How does an antibody grip a surface where small nonpolar side chains sit among charged and polar ones? That is the problem on this largely helical face of an ABM domain-containing protein from Agaricales. Its alanines and prolines offer little area to cover, and burying their polar neighbours means stripping away water.

The target sequence is: MGGFEDVPAQTKSGRVITVATLKINPGKEAYFEELITTTKNHALSDKEPGTFTYRTTRVLDKNGKPTGEYIIFEEYAGKAGFQEHAAQPPLQAIMAEKDVIASINLEFADEF

The starting antibody Fv is: VH: EVQLQESGPGLVKPSETLSLTCTVSGDSSSINHRNWIRQPPGRALEWMGYILHSGSTYYSLSLRSRITISRDTSKNQYSLRLSSVTAADTAMYYCALLVVTIRAMDYWGQGTTVTVSS VL: DIVLTQSPSSLSASVGDRVTITCRASESSSEFFPPIHHWFQQKPGKAPKLLIYLTDRLESGVPSRFSGSGSGTDFTLTISSLQPEDFATYYCQQVYGNLVTFGQGTKLEIK

Folding the sequences together gives this model.
């Protein structure tokens, strides 16, 4: 699981694409959305010049209803951009929560 | 304008429970962490603990066995209880908000003195 | 346990002096997310005031004579030209995971 240390040292594109899949504990979804929106707004600001993409999404069931799972699509200026993002205060605040996030999975990808 | 104000009894007898309340106004973001900090006369600041919007609490190791922080979201208040007090618990007590976008305590109350004495 | 040790614990200086206060963490971070460091100023009878956040960023309204630096376990607060209103006690602080730690403080007296 979740695997911040697994970020690739290099990619052919020069960018690191991250797909984060999160399961949120029932009843904590609204609070998580506030936290991740704060993180998104910071990530897309001039305080994080190494972050190019940060899209927060709710996973939907076949009827279009939210499942309580989330997918975050992220794109960074290589490993350094990813590491700079991981160190930022809003993300650290999310990761310090013990009762909000049930699980996290990180997939790293290279665009072709 | 975020404002914090501590309230509660200024005198507590030894072995009893110290109880304080912090009233928070102007904080439109509910995610900022609600902290208690104390400072014995002439001594250093000591972080005591905080409570999250979720209700989760985190306490300093030294106080963990005696401290409870709780919140009442309907009144924009959070509270400190410190059990089994002694003269060593005589201090100025502050409440403060840790702002999550910088993880720093940018807002403080003015403080309230609590004396532990028979 | 992380201990923040400030040096010196107290000092006297004259208006116009350059003052440096250091803060050392007893351990380097081994956790996934690096610790965050701040500096606070506290004047007698007043609550602490955030002075520098995230090691080197000045809080709004803080004069440019204040600066911060550091990395790893060693952090420094500098006042480039001491003013009479800078008489105060200065605290470093670390935020690491769910824990907050203050240094023991440095009392700065103006000669």

Every structure here is a model, and every effect on binding is a computed estimate that no experiment has tested. Residues are numbered sequentially along each chain, not by an antibody scheme.

At the outset, the heavy chain meets the target at Y31 to T38 and at P89 to D99, while the light chain mainly covers A86 to A96. Each step starts from the best design so far.

We begin with light-chain I36Y, in CDR-L1, where isoleucine rests against target P89 and Q92. Predicted binding is reduced, so isoleucine stays. Tyrosine keeps both contacts and hydrogen-bonds to the backbone of target A87, but light-chain N98 loses its bond to the backbone of target A96. Satisfying the new hydroxyl may disturb the fit elsewhere.

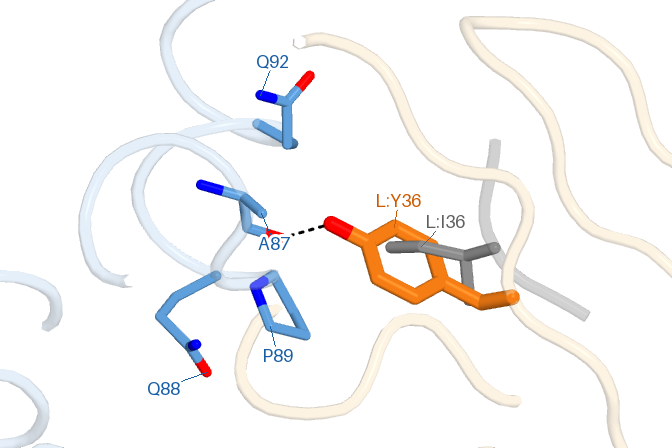
Light-chain I36Y is shown with the old side chain in gray, the new one in orange, and target A87, Q88, P89 and Q92 in blue. The close-ups each come from a single predicted structure, whose polar contacts are dashed; the text goes by what most predictions agree on, which may be fewer bonds.

Next comes heavy-chain V100N, replacing a CDR-H3 valine that lies against target A93. This brings a predicted gain, and we carry it forward. Asparagine only grazes target L35, T38, P89, P90 and A93. Heavy-chain R103 now packs against that alanine, while heavy-chain Y58 loses its hydrogen bond to target A96. Perhaps a compact polar residue lets the loop settle more comfortably.

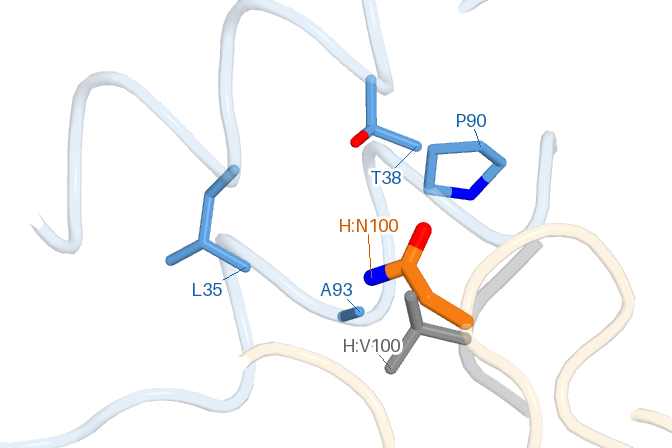
Heavy-chain V100N appears beside target L35, T38, P90 and A93.

In CDR-L3, light-chain G97E puts a carboxylate where glycine just brushes target A96. The variant is far inferior by the score and is dropped. It has no reliable modelled pose, so we can only infer that a negative charge is poorly suited to an alanine's methyl group and backbone carbonyl.

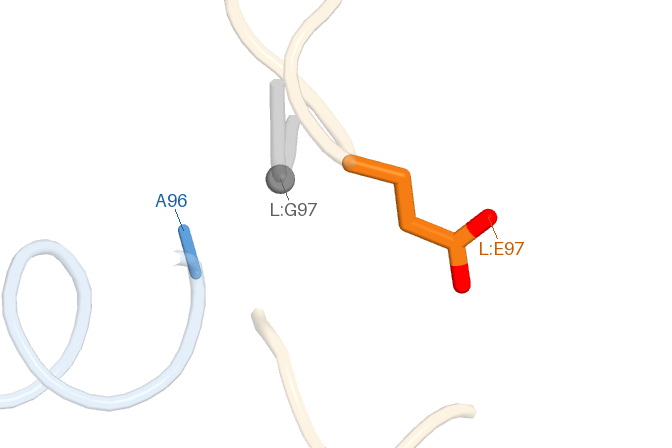
Light-chain G97E is laid onto the earlier design's pose, next to target A96.

Heavy-chain I31V trims one carbon from a CDR-H1 residue that touches target Y31, E34, L35 and T38. The predicted loss is large, and isoleucine remains. Valine reaches only E34 and L35, and a hydrogen bond from heavy-chain S29 to target E34 disappears. Isoleucine's extra length seems necessary to span this stretch of helix.

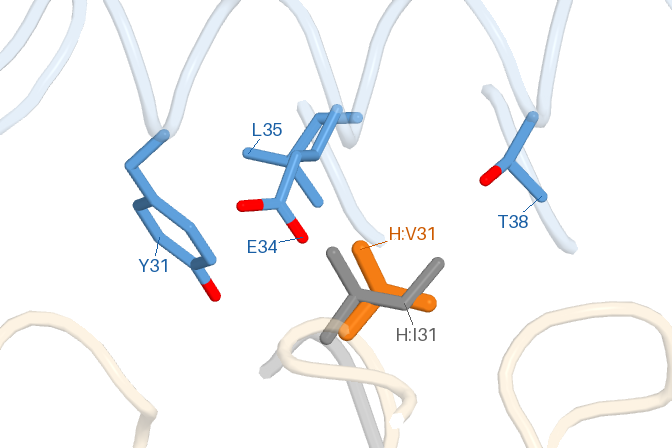
Heavy-chain I31V is drawn with target Y31, E34, L35 and T38.

Now take light-chain N98S. This CDR-L3 asparagine leans on target A96 and hydrogen-bonds to its backbone. Predicted binding is sharply reduced, so we keep asparagine. The variant cannot be placed with confidence, but serine may simply be too short to do the amide's job.

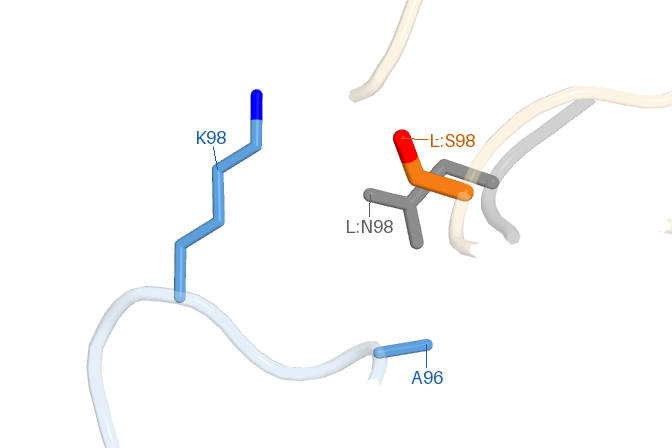
Light-chain N98S is seen with target A96 and K98.

Heavy-chain I31H offers a ring in place of the isoleucine lying across target Y31, E34, L35 and T38. By the score it is far inferior, and it is set aside. No dependable complex emerges. Together with the valine result, this suggests that the position needs both aliphatic character and sufficient reach.

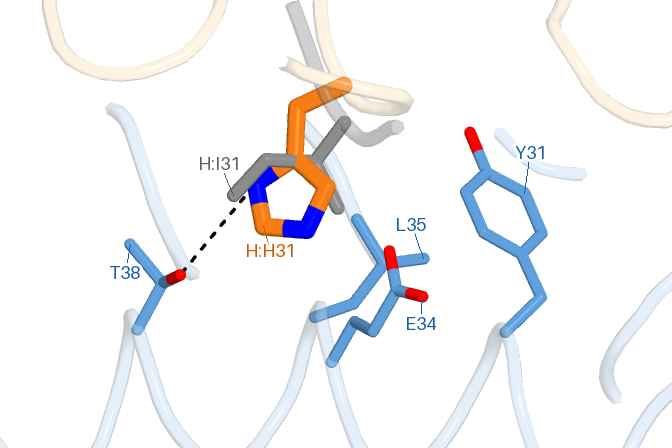
Heavy-chain I31H faces target Y31, E34, L35 and T38.

The next swap, heavy-chain R103V, replaces a CDR-H3 arginine that runs along target P89, Q92 and A93. A large predicted loss follows, and arginine stays. The new contacts are uncertain. Arginine makes no salt bridge here, so what valine lacks may be the long, flexible packing surface.

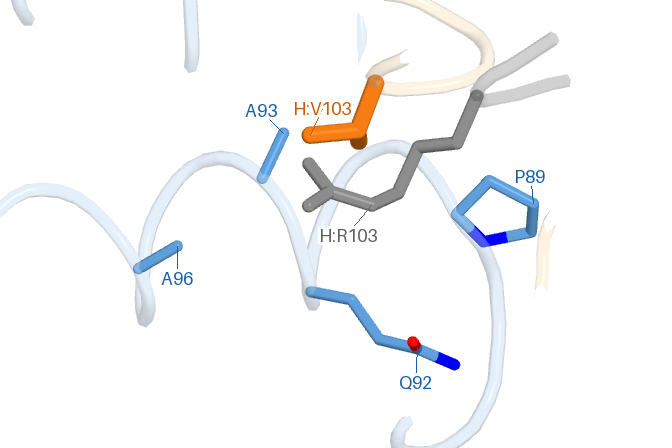
Heavy-chain R103V is shown among target P89, Q92, A93 and A96.

Three light-chain swaps now arrive together: P34V, I36F and G97F. The proline touches target A87 and bonds through its backbone to Q92, the isoleucine covers P89 and Q92, and the glycine skims A96. Predicted binding is improved, and all three enter the best design so far.

Valine keeps proline's contacts and adds packing against target Q92. Light-chain F36 covers the same pair as before, and light-chain F97 settles onto target A96. Nearby, light-chain F32 gains contact with target M95 and a backbone hydrogen bond to Q92, while light-chain F33 leaves target F4. Broader nonpolar coverage plausibly helps, though no single swap can take the credit.

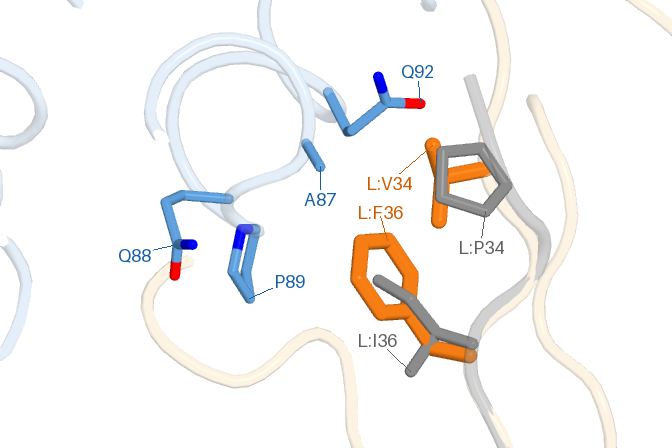
Light-chain I36F and P34V appear with target A87, Q88, P89 and Q92.

Light-chain F36L then exchanges the ring over target P89 and Q92 for a branched side chain. The result is inferior by the score, so phenylalanine is retained. Leucine touches the same pair, and heavy-chain R103 regains target Q92. However, light-chain F32 trades target M1, M95 and its bond to Q92 for contacts with F82 and A86. A ring without tyrosine's hydroxyl may best support this loop's arrangement.

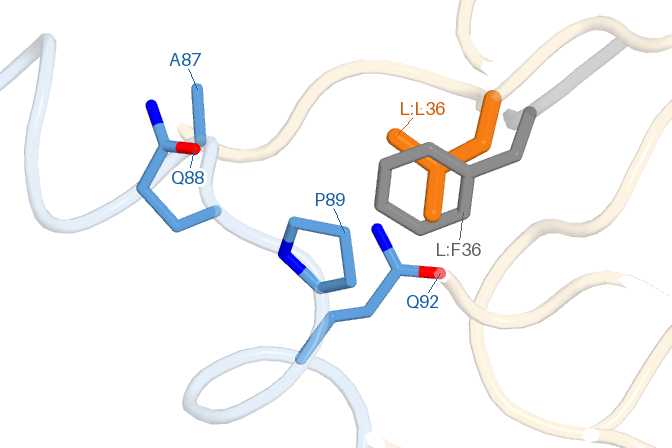
Light-chain F36L is drawn beside target A87, Q88, P89 and Q92.

With heavy-chain N100M, a longer, nonpolar side chain replaces the asparagine that lightly touches target L35, T38, P89, P90 and A93. Predicted binding is greatly reduced, and asparagine stays. There is no trustworthy pose to inspect, but a space that accepts valine and asparagine may be too tight for methionine.

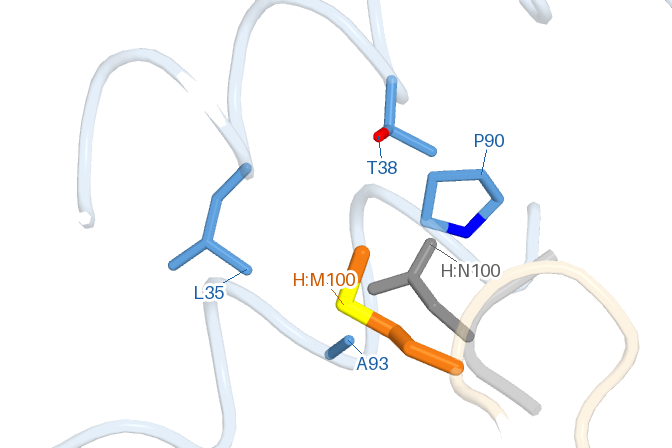
Heavy-chain N100M is seen among target L35, T38, P90 and A93.

The next step combines heavy-chain S54K and S56N, in CDR-H2, with light-chain F33S. The first serine grazes target K28 and E97, the second hydrogen-bonds to D99, and the phenylalanine rests on M95. The set gives a large predicted loss and is discarded. Its placement is unresolved. Uncovering the methionine could be costly, but we cannot separate that from the heavy-chain changes.

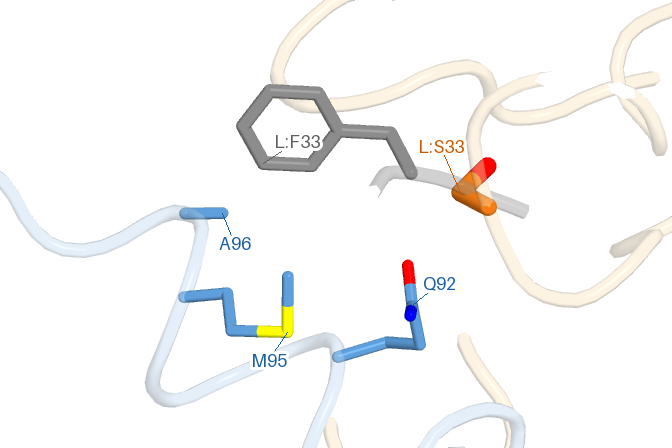
Light-chain F33S is laid onto the earlier design's pose, with target Q92, M95 and A96.

Consider heavy-chain L52K and Y58I together with light-chain F33Y. The old residues touch target E97, K98 and M95, respectively. This combination is far inferior by the score, and none of it is kept. Lysine forms a salt bridge with target E97, and the new tyrosine holds M95 while hydrogen-bonding to K98. Heavy-chain N100 and light-chain F97 also gain packing, on target A93 and K98 respectively. Yet the new isoleucine finds no steady partner, and heavy-chain I31 loses target Y31. Polar bonds, which compete with water, may not repay those losses.

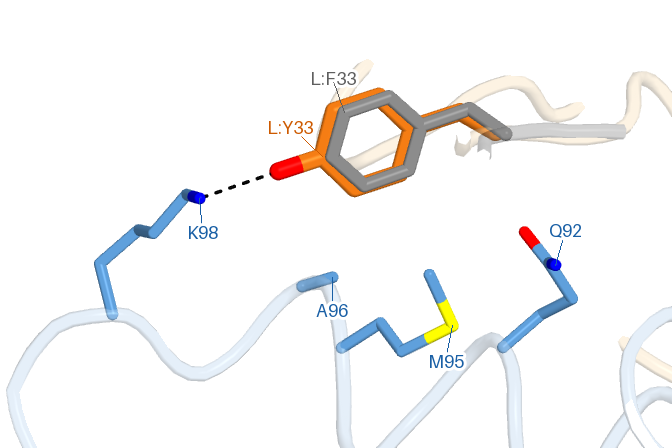
Light-chain F33Y appears with target Q92, M95, A96 and K98.

Another step joins heavy-chain Y58K with light-chain F33G and L54K, replacing side chains that lie against target K98, M95 and P89, respectively. Predicted binding is strongly reduced, so the best design so far stands. No convincing pose is found. Lysines near a target lysine and a nonpolar proline could be unfavorable, as could removing the phenyl ring.

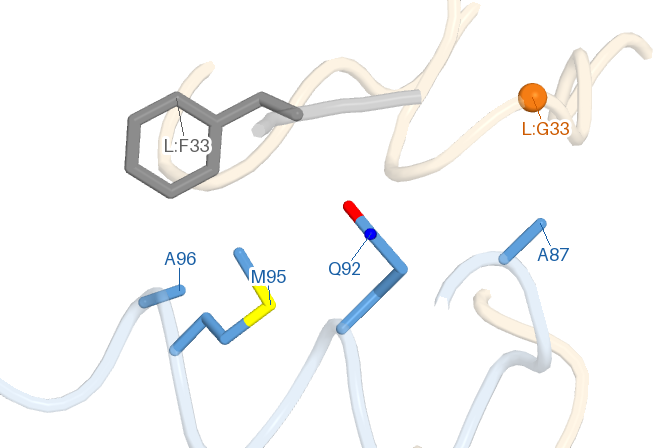
Light-chain F33G is overlaid on the earlier design's pose, with target A87, Q92, M95 and A96.

Light-chain F97Y adds a hydroxyl to the CDR-L3 ring sitting on target A96. The variant is superior by the score, and we adopt it. Tyrosine keeps that contact, and light-chain F33 now reaches the same alanine. No hydrogen bond from the hydroxyl to the target appears, so the benefit may be indirect, through snugger neighbouring packing.

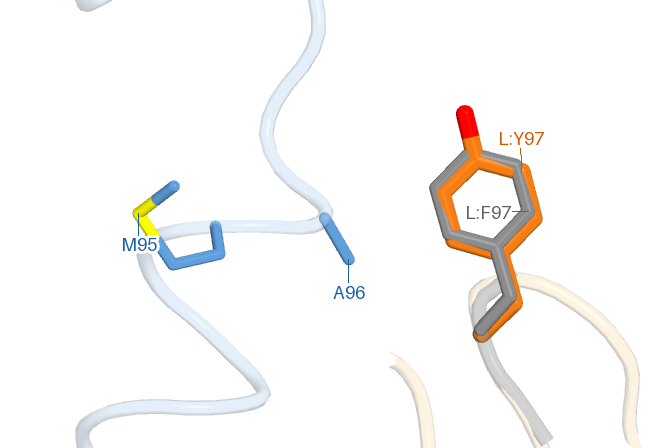
Light-chain F97Y is shown next to target M95 and A96.

Back in CDR-H3, heavy-chain R103G puts glycine in place of the arginine that now lies along target P89 and A93. Predicted binding is steeply reduced, and we keep arginine. The model cannot place this variant reliably. As with valine, the likely cost is the loss of a side chain long enough to stretch across that surface.

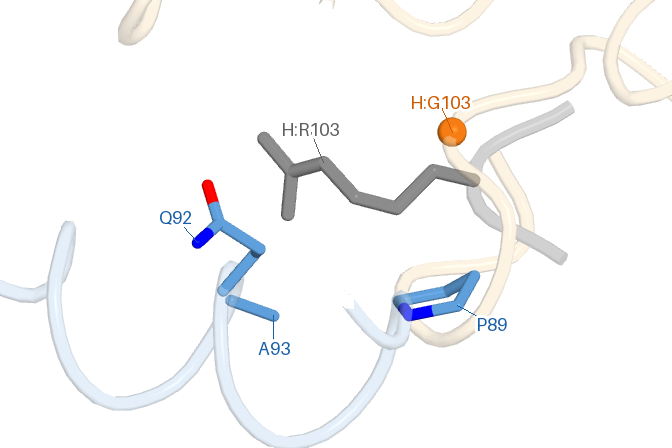
Heavy-chain R103G is laid onto the earlier design's pose, with target P89, Q92 and A93.

Light-chain F33L puts a branched hydrophobic residue in place of the CDR-L1 ring covering target M95 and A96. The predicted loss is large, and phenylalanine stays. The pose shifts, with leucine touching target A87 and bonding through its backbone to Q92. Heavy-chain H33 and N100 gain hydrogen bonds to target Y31, as does heavy-chain S56 to target K28. Meanwhile, heavy-chain S30 loses its backbone bond to target E34, and heavy-chain H53 and R103 leave target Y31 and P89, respectively. The ring seems to help hold the whole antibody in register.

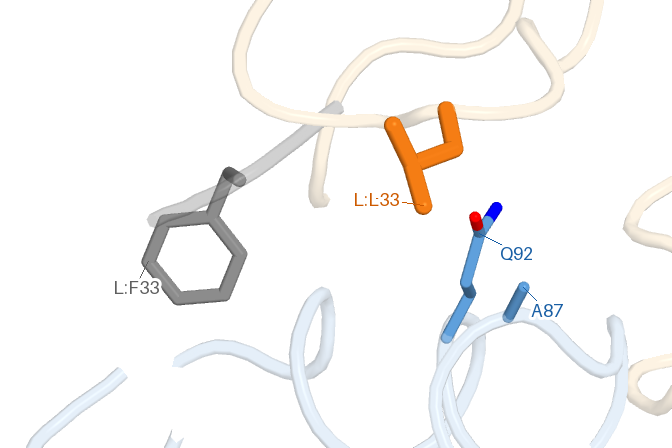
Light-chain F33L is drawn with target A87 and Q92, the old binder laid onto the new pose.

The overall best design carries heavy-chain V100N and light-chain P34V, I36F and G97Y. Its predicted binding is greatly improved over the start, and its interface is modelled with confidence.

Its sequence is: VH: EVQLQESGPGLVKPSETLSLTCTVSGDSSSINHRNWIRQPPGRALEWMGYILHSGSTYYSLSLRSRITISRDTSKNQYSLRLSSVTAADTAMYYCALLVNTIRAMDYWGQGTTVTVSS VL: DIVLTQSPSSLSASVGDRVTITCRASESSSEFFVPFHHWFQQKPGKAPKLLIYLTDRLESGVPSRFSGSGSGTDFTLTISSLQPEDFATYYCQQVYYNLVTFGQGTKLEIK

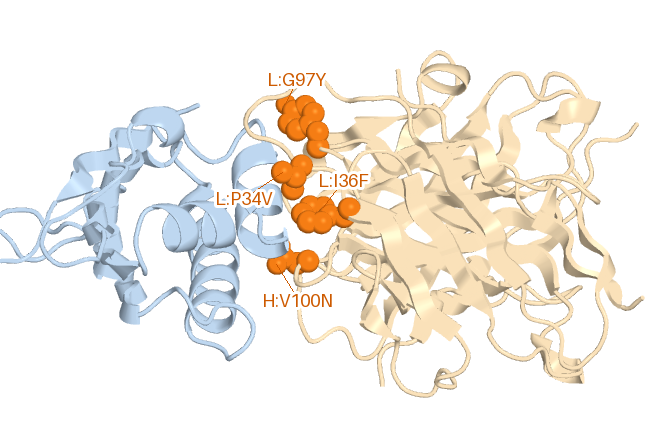
The whole final complex is shown with the target in pale blue, the antibody in pale orange, and the side chains that differ from the start as orange spheres.

So what does this target want? The predictions favor broad nonpolar cover from target A87 to A96. On the light chain, that means phenylalanine at 33 over target M95 and A96, phenylalanine at 36 over P89 and Q92, and an aromatic, preferably tyrosine, at 97 over A96. Light-chain F32 and V34 add packing and backbone hydrogen bonds to target Q92, and light-chain L54 helps cover P89. Asparagine is preferred to serine at light-chain 98, although the final contacts do not show why.

On the heavy chain, the predictions favor isoleucine at 31 across the helix bearing target Y31 to T38, a compact asparagine at 100, and a long arginine at 103 along target P89 and A93. Serines at heavy-chain 30 and 56 supply hydrogen bonds to target E34 and D99.

The predictions disfavor shortening the main packing residues, methionine at heavy-chain 100, and negative charge beside target A96. And a new hydrogen bond or salt bridge is no assurance of a predicted gain when established contacts give way around it.